The target was a bacterial CSD domain-containing protein.

Target sequence: MYGLLAIFWSLGFLSIIGYVYGRKIKRNFRGETGTIKWFDPSKGYGFLIRDKGGDLFVHLRSVQSQDRRKLKENTRVRFSVENTEKGPQAENIKII

Starting antibody Fv, numbered sequentially along each chain: VH: EVQLVESGGGLVQPGKSLKLSCEASGFTLSDYLMHWVRQAPGRGLESVAYISSNGAIIKYADAVKGRFTVSRDNAKNLLFLQMNILKSEDTAMYYCARFGPPYDYWGQGTMVTVSS VL: DIQMTQSPSSLPASLGDRVTINCQASQDIGLNVNWYQQKPGKAPKLLIYYGKYLNDGVPSRFSGSGSGRDSSFTISSLESEDIGSYYCQQTASLLFTFGPGTKLEIK

Backbone model:
């Protein structure tokens, strides 16, 4: 009896943790949104402005190859932020 | 050609209100985050407020929080700064700006003087 | 908010001098630093963006360097038209805050 009750409480705990962690992973996977200020393929970089504010550097390598020619001023994008020695930069940029 | 034109400045007494306007042309205002920046005579540049492209995110400098309200009418390409309970330390040239890189766009500024 | 400090506050210099202005942020901002020149009665003019990129039409004697919390702005050989006030600005977080300025004067 008590052993089964402890197992049920443990499974409930793991389910709650899995639910919370799953929500956190889903949120992080969706990334952050923002708007391209400009992007120059010949220079290999550009900038976006985050919806929550602040300019963010965009390197060509952080843009999926099929999208590189499509990044024009005012393009809406989804991205993640990587902290580098040079500061935060946009990664995994997707047009939305 | 991109232009920003501020208006609504003038001489006002302490405690009174004034509403500044910024008319944008040559671009679609609804695509851009906008800023208000001020400069007291002989002093440095001070950011006052910002407003996101759709108006959902707004931030104020501590010195004006609770007294100033930034807003936008994207359909009319207008940006506003409502200034209430004005103080002598609010005396400054007020600019609206769209920051780059690579291109910044600033208006010519509108002067606000708060004096008894 | 990210605070910016700037030194010197006043900089007397002679024509032809190499001039350096320093800026420090209250936290790591990477290369998110712009440099502005302001002439009396005029709006500021963007000279350098993202720490090091020269804006269109800006003479090559202007340059920027540094990253993290420390940035600098250099005029390699001062010319008379370079007189004015200079401001650093951080663009890593809103509000975009300015340094207090450096007044560059011919001595």
């Amino acid at each position: 009896m008590y052993g089964l009750l402890a197992i049920f409480w443990s499974l409930g705990f793991l389910s709650i943790i899995g639910y919370v962690y799953g929500r956190k992973i889903k949120r992080n996977f969706r990334g952050e949104t923002g708007t391209i200020k400009w992007f120059d393929p010949s220079k290999g970089y550009g900038f976006l402005i985050r919806d929550k504010g602040g300019d963010l550097f965009v390197h060509l390598r952080s843009v999926q190859s099929q999208d590189r020619r499509k990044l024009k001023e005012n393009t809406r994008v989804r991205f993640s932020v990587e902290n580098t020695e040079k500061g935060p930069q946009a990664e995994n940029i997707k047009i939305i | 050609e991109v232009q920003l034109v501020e208006s609504g400045g003038g001489l006002v007494q302490p405690g009174k209100s004034l509403k500044l306007s910024c008319e944008a042309s040559g671009f679609t205002l609804s695509d851009y985050l906008m800023h208000w920046v001020r400069q007291a005579p002989g002093r440095g540049l001070e950011s006052v407020a910002y407003i996101s492209s759709n108006g959902a995110i707004i931030k104020y400098a501590d010195a004006v929080k609770g007294r100033f309200t930034v807003s936008r009418d994207n359909a009319k390409n207008l940006l506003f700064l409502q200034m209430n309970i004005l103080k002598s330390e609010d005396t400054a040239m007020y600019y609206c700006a769209r920051f780059g890189p690579p291109y910044d766009y600033w208006g010519q500024g509108t002067m606000v003087t708060v004096s008894s | 908010d990210i605070q910016m400090t700037q030194s010197p506050s006043s900089l007397p210099a002679s024509l032809g001098d190499r001039v350096t202005i320093n800026c420090q942020a209250s936290q790591d901002i990477g290369l998110n630093v712009n440099w502005y020149q302001q002439k009396p009665g005029k709006a500021p003019k963007l000279l350098i963006y993202y720490g090091k990129y020269l804006n269109d039409g800006v003479p090559s004697r202007f340059s920027g360097s540094g990253s993290g919390r420390d940035s600098s702005f250099t005029i390699s050989s001062l010319e008379s038209e370079d007189i004015g006030s200079y401001y650093c600005q951080q663009t890593a977080s809103l509000l975009f805050t300015f340094g207090p300025g450096t007044k560059l004067e011919i001595k």

All structures and outcomes described here came from computation, and none was measured in an assay.

The first mutant combined G30A in CDR-L1 with Y50V in CDR-L2, and its predicted affinity fell far below that of the starting design. VL Gly30 had only grazed target Lys86 and Gly87, whereas VL Tyr50 had rested against target Phe47 and Phe57. Valine may have been too short for this aromatic patch, but the mutant could not be placed reliably on the target, and the two substitutions could not be judged separately.

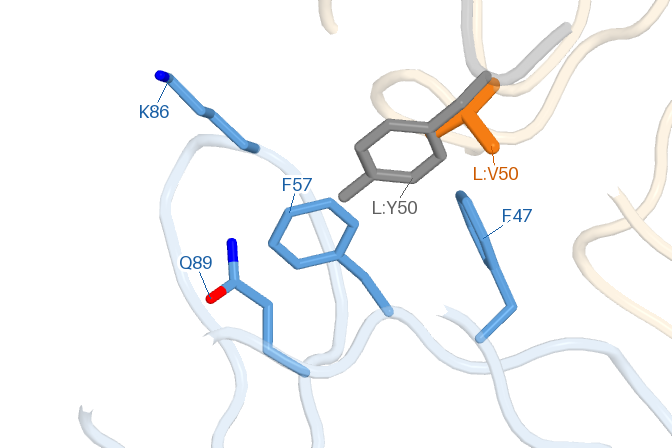
VL Y50V, overlaid on the starting pose near target Phe47, Phe57, Lys86 and Gln89, with the old side chain gray, the new one orange and the target's residues blue. Each close-up shows one of several predicted models, with close polar atoms joined by dashes; a bond that most other predictions lack is treated as absent in the text.

L94H in CDR-L3, compared with the starting design, was predicted to reduce affinity. VL Leu94 had lain against target Gly53, which has no side chain and leaves its backbone open to close packing. A polar imidazole plausibly suited that surface less well than leucine, although the mutant's pose was too uncertain to show it.

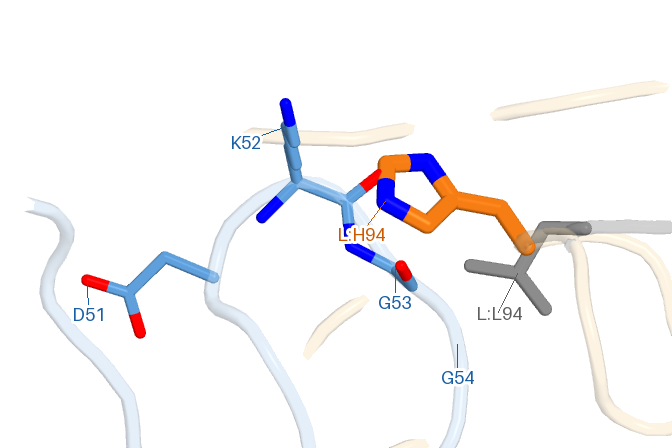
VL L94H, overlaid on the starting pose near target Asp51, Lys52, Gly53 and Gly54.

Modelled with the target, the CDR-L3 mutant T91S seemed a weaker binder than the starting design. VL Thr91 had packed against target Asp55 and joined it through a hydrogen bond between their backbones. Serine lacks only a methyl group and can make the same bond, so the old contacts offered no clear explanation, and no dependable new pose emerged.

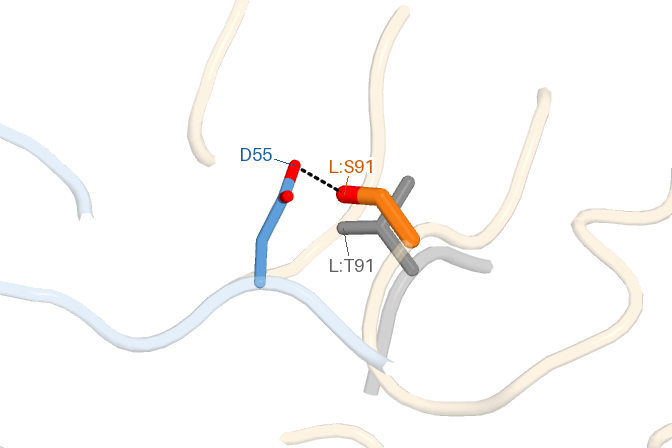
VL T91S beside target Asp55.

With N32Y in CDR-L1, the computed hold on the target became much tighter. VL Asn32 had scarcely reached target Asp55. The tyrosine packed against target Asp55, Leu56, Gly87 and Pro88 and formed hydrogen bonds to the backbone of Phe57 and Pro88. It apparently filled unused space between a strand and the neighbouring loop, its ring supplying surface and its hydroxyl reaching main-chain partners. This mutant became the current lead.

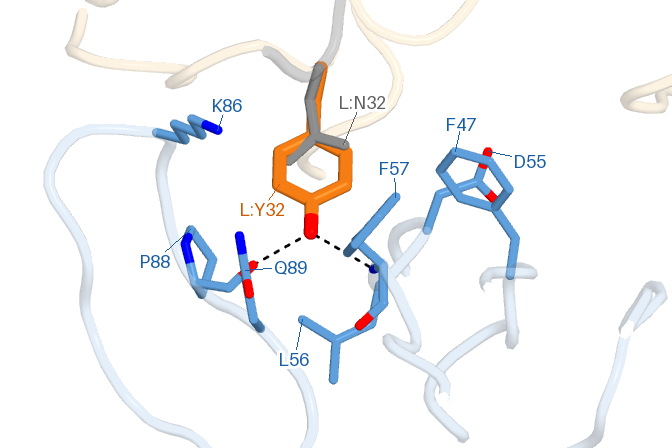
VL N32Y among target Asp55, Leu56, Phe57 and Pro88.

Predicted binding improved with Y103R in CDR-H3. Neither tyrosine nor arginine at VH position 103 kept a persistent contact with the target, so the interface did not account for the gain. An effect on loop shape or overall charge was possible but not demonstrated. The substitution was carried forward.

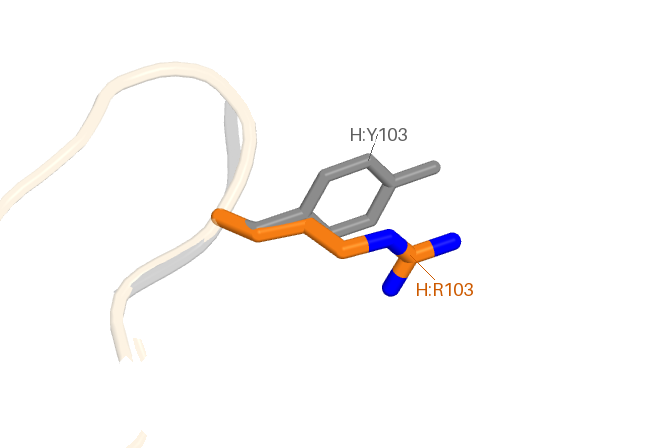
VH Y103R, with no target residue near enough to be drawn.

The VL framework substitution Y49V decreased predicted affinity relative to the current lead. VL Tyr49 had touched target Trp38, Tyr45 and Phe47, with a hydrogen bond to Tyr45, while valine retained only the contact with Phe47. VL Tyr53 picked up packing against target Phe57, evidently too little to compensate. Spanning this aromatic face seemed to require a long, flat side chain, and the tyrosine was kept.

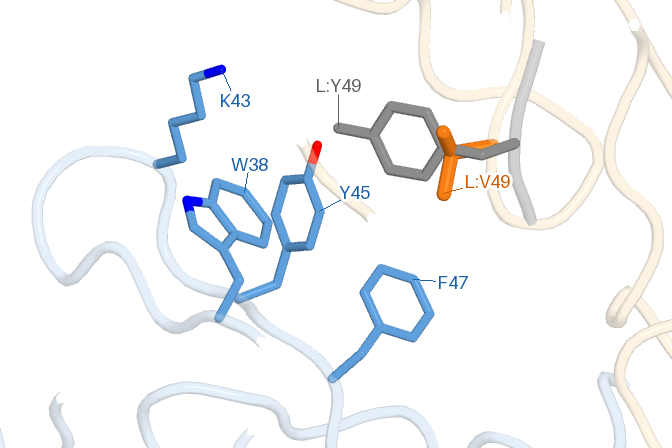
VL Y49V near target Trp38, Lys43, Tyr45 and Phe47.

D31N in CDR-H1, together with F96Y in CDR-L3, was predicted to enhance affinity over the current lead. VH Asp31 had packed against target Asn74, which the neutral asparagine only brushed. VL Phe96 had lain against target Gly54 and Asp55; tyrosine kept the Asp55 packing and added hydrogen bonds to Lys37 and Asp55. A hydroxyl can both accept from lysine and donate to aspartate, which offered a plausible explanation, though neither substitution was tested alone. Both entered the lead.

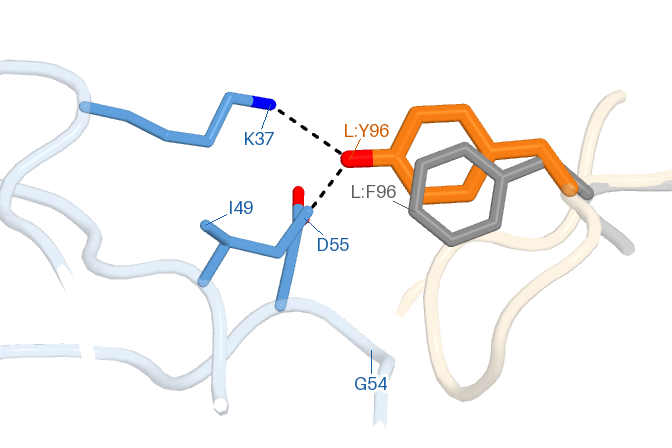
VL F96Y near target Lys37, Ile49, Gly54 and Asp55.

VL T91S was then modelled in this newer background, where it seemed about as strong a binder as the current lead. Serine preserved both the backbone hydrogen bond and the packing with target Asp55. Elsewhere, VH Arg98 gained a salt bridge to target Glu73, while VH Tyr50 lost contact with target Ile49 and VH Ser53 lost its hydrogen bond to target Asn74. The methyl group's value thus appeared to depend on context, perhaps mattering less once the neighbouring contacts were reinforced. Threonine stayed.

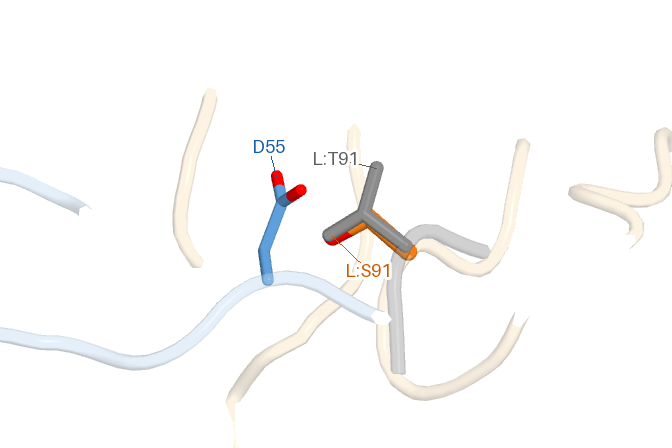
VL T91S next to target Asp55.

The pair S30G in CDR-H1 and F99T in CDR-H3 tightened the computed grip on the target. Before and after substitution, VH position 30 only skimmed target Asn74 and VH position 99 only skimmed target Lys37. The visible difference was new packing between VH Leu33 and target Lys37. The smaller residues may have let the loops settle differently, but the contacts explained little, and neither substitution could be credited alone. The double mutant became the current lead.

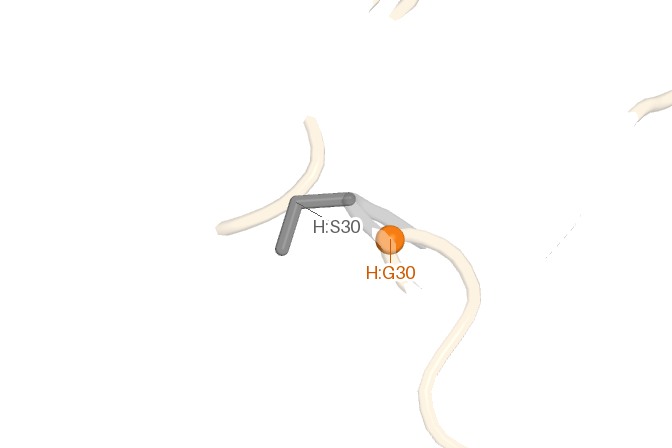
VH S30G, with no target residue close enough to appear.

Predicted binding worsened sharply with S53T in CDR-H2 and Y32S in CDR-L1. VH Thr53 kept the serine's hydrogen bond to target Asn74 and added packing there. VL Ser32, however, made only glancing contact with target Asp55, giving up the tyrosine's packing and its bonds to the target backbone. VL Tyr50 also lost a hydrogen bond to target Gln89. Given the earlier gain from N32Y alone, removal of that tyrosine was the likely cause. Neither substitution was retained.

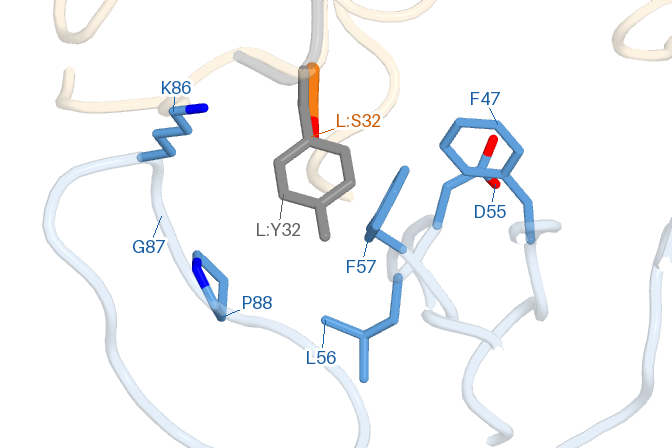
VL Y32S among target Asp55, Leu56, Phe57, Gly87 and Pro88.

A mutant carrying N54D in CDR-H2 and L94F in CDR-L3 had lower predicted affinity than the current lead. VH position 54 had no lasting target contact in either form, and VL Phe94 touched target Ile49 and Gly53 just as leucine had. Elsewhere, VH Gly100 and VL Tyr96 lost their hydrogen bonds to target Lys37. In exchange, VH Pro101 gained a backbone hydrogen bond to target Trp38, VL Tyr49 packed on that same residue, and VL Tyr96 met target Gly54. The bulkier ring may have shifted the fit, though the added negative charge could also have contributed. The lead was unchanged.

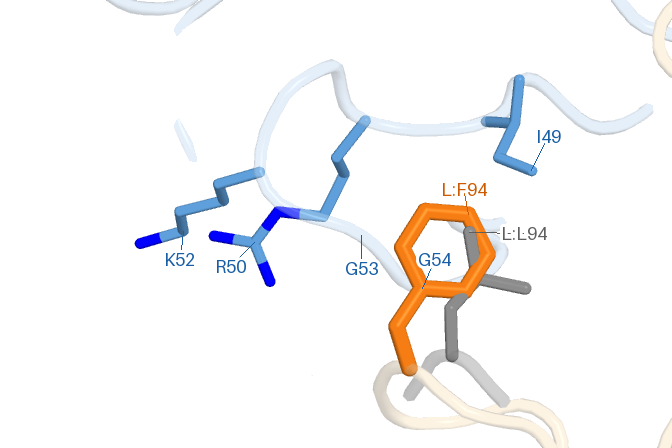
VL L94F near target Ile49, Arg50, Lys52, Gly53 and Gly54.

Y50H in CDR-L2 was predicted to reduce affinity greatly compared with the current lead. Histidine still met target Phe47 and Phe57 but lacked the hydrogen bond from VL Tyr50 to target Gln89. VH Ser53, VH Gly100 and VL Leu94 also lost contacts, with target Asn74, Lys37 and Ile49 respectively, although VL Tyr96 gained packing on target Gly54 and a bond to the Asp55 backbone. A smaller, more polar ring was apparently insufficient here, consistent with the earlier mutant bearing valine. Tyrosine was retained.

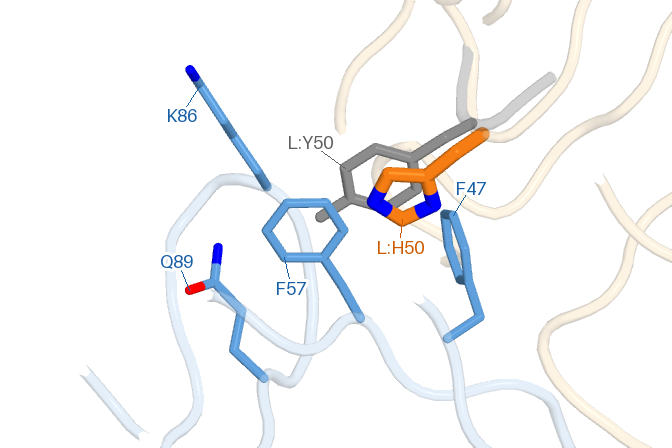
VL Y50H near target Phe47, Phe57, Lys86 and Gln89.

In the modelled complex, the CDR-L2 mutant Y53F seemed no different in binding strength from the current lead. Both residues at VL position 53 packed against target Tyr45, suggesting that the ring provided the contact and the hydroxyl was dispensable. The substitution was not adopted.

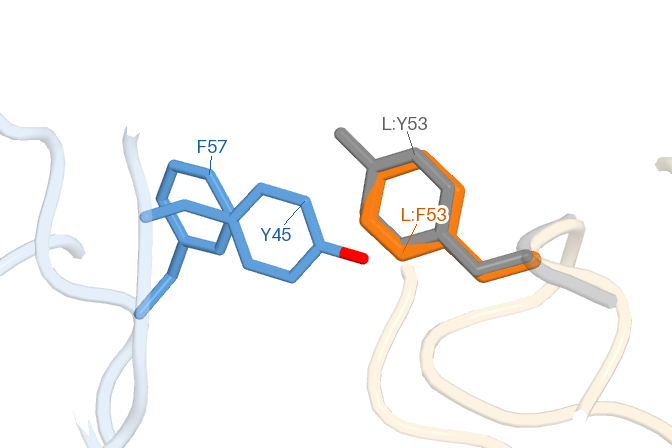
VL Y53F near target Tyr45 and Phe57.

Combining Y32N in CDR-L1 with Y53H in CDR-L2 left the computed hold on the target far looser. VL His53 kept the packing against target Tyr45 and added a hydrogen bond to it. VL Asn32 again barely reached target Asp55, and the bond between VL Tyr50 and target Gln89 disappeared, as it had with Y32S. That recurrence suggested that VL Tyr32 also helped position VL Tyr50. The reversion probably dominated the loss, leaving the histidine's own effect unresolved, and the lead stood.

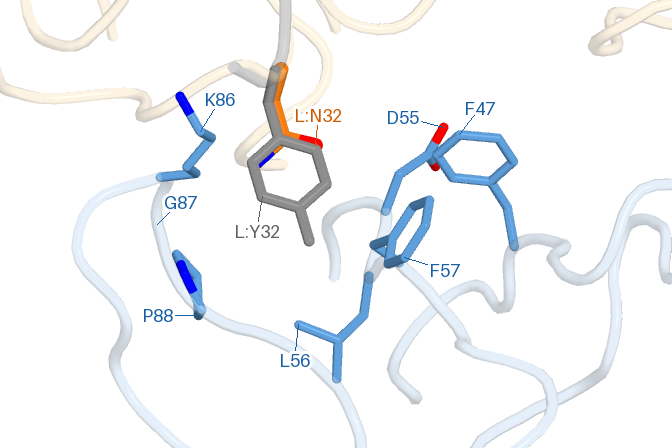
VL Y32N among target Asp55, Leu56, Phe57, Gly87 and Pro88.

Predicted binding held at about the current lead's level with K52W in CDR-L2. VL Lys52 had sat near target Lys86, a pairing of like charges. Tryptophan removed that pairing but found no consistent contact of its own. Any repulsion was probably weak, as flexible lysines can move apart, and the substitution was not taken up.

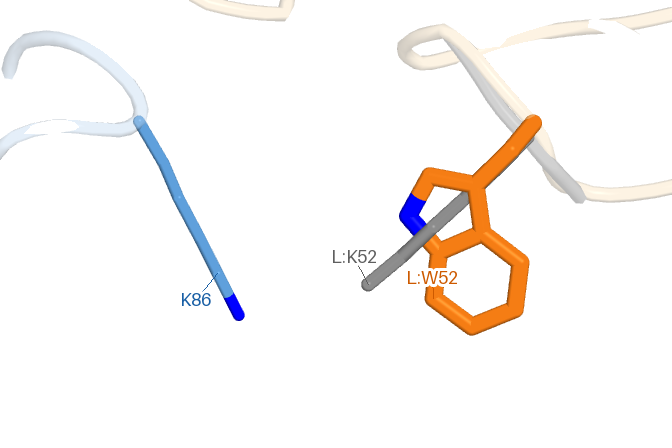
VL K52W near target Lys86.

The best design overall carried VH S30G, D31N, F99T and Y103R with VL N32Y and F96Y. It was predicted to bind far better than the starting design, and its interface was modelled with confidence.

Final sequence: VH: EVQLVESGGGLVQPGKSLKLSCEASGFTLGNYLMHWVRQAPGRGLESVAYISSNGAIIKYADAVKGRFTVSRDNAKNLLFLQMNILKSEDTAMYYCARTGPPRDYWGQGTMVTVSS VL: DIQMTQSPSSLPASLGDRVTINCQASQDIGLYVNWYQQKPGKAPKLLIYYGKYLNDGVPSRFSGSGSGRDSSFTISSLESEDIGSYYCQQTASLLYTFGPGTKLEIK

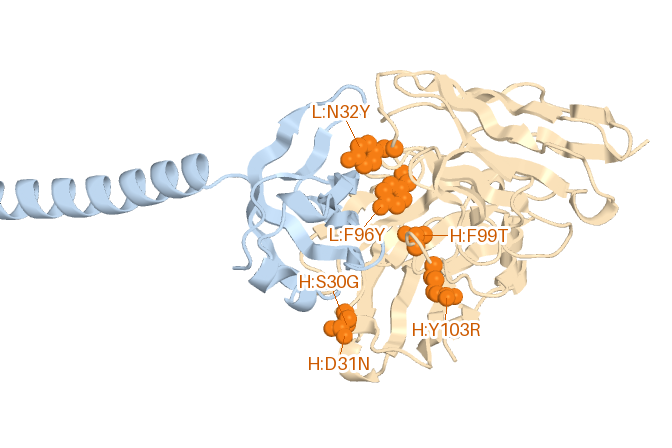
The whole final complex, with the target pale blue, the binder pale orange and the side chains that differ from the start as orange spheres.

For this target, the predictions favored VL tyrosines that combined broad packing with a hydrogen bond. VL Tyr32 filled the space by target Asp55, Leu56, Gly87 and Pro88 and bonded to the backbone there. VL Tyr50 covered target Phe47 and Phe57 while reaching Gln89, and VL Tyr49 engaged target Tyr45 and Phe47. VL Tyr96, bridging target Lys37 and Asp55, fitted the same pattern, although it was introduced only as part of a pair. At VL position 53, phenylalanine served as well as tyrosine.

Around this core, the models favored leucine at VL position 94 against target Ile49 and Gly53, and threonine as the safer choice at VL position 91. Backbone hydrogen bonds from VL Leu31, VL Thr91 and VH Gly100 to target Lys86, Asp55 and Lys37, respectively, persisted from the starting design to the final one. The retained VH substitutions made little direct contact and supported no firm rule. The predictions argued against smaller side chains at VL positions 32, 49 and 50 and against histidine at VL position 94, and they showed no benefit from adding bulk that did not engage the target.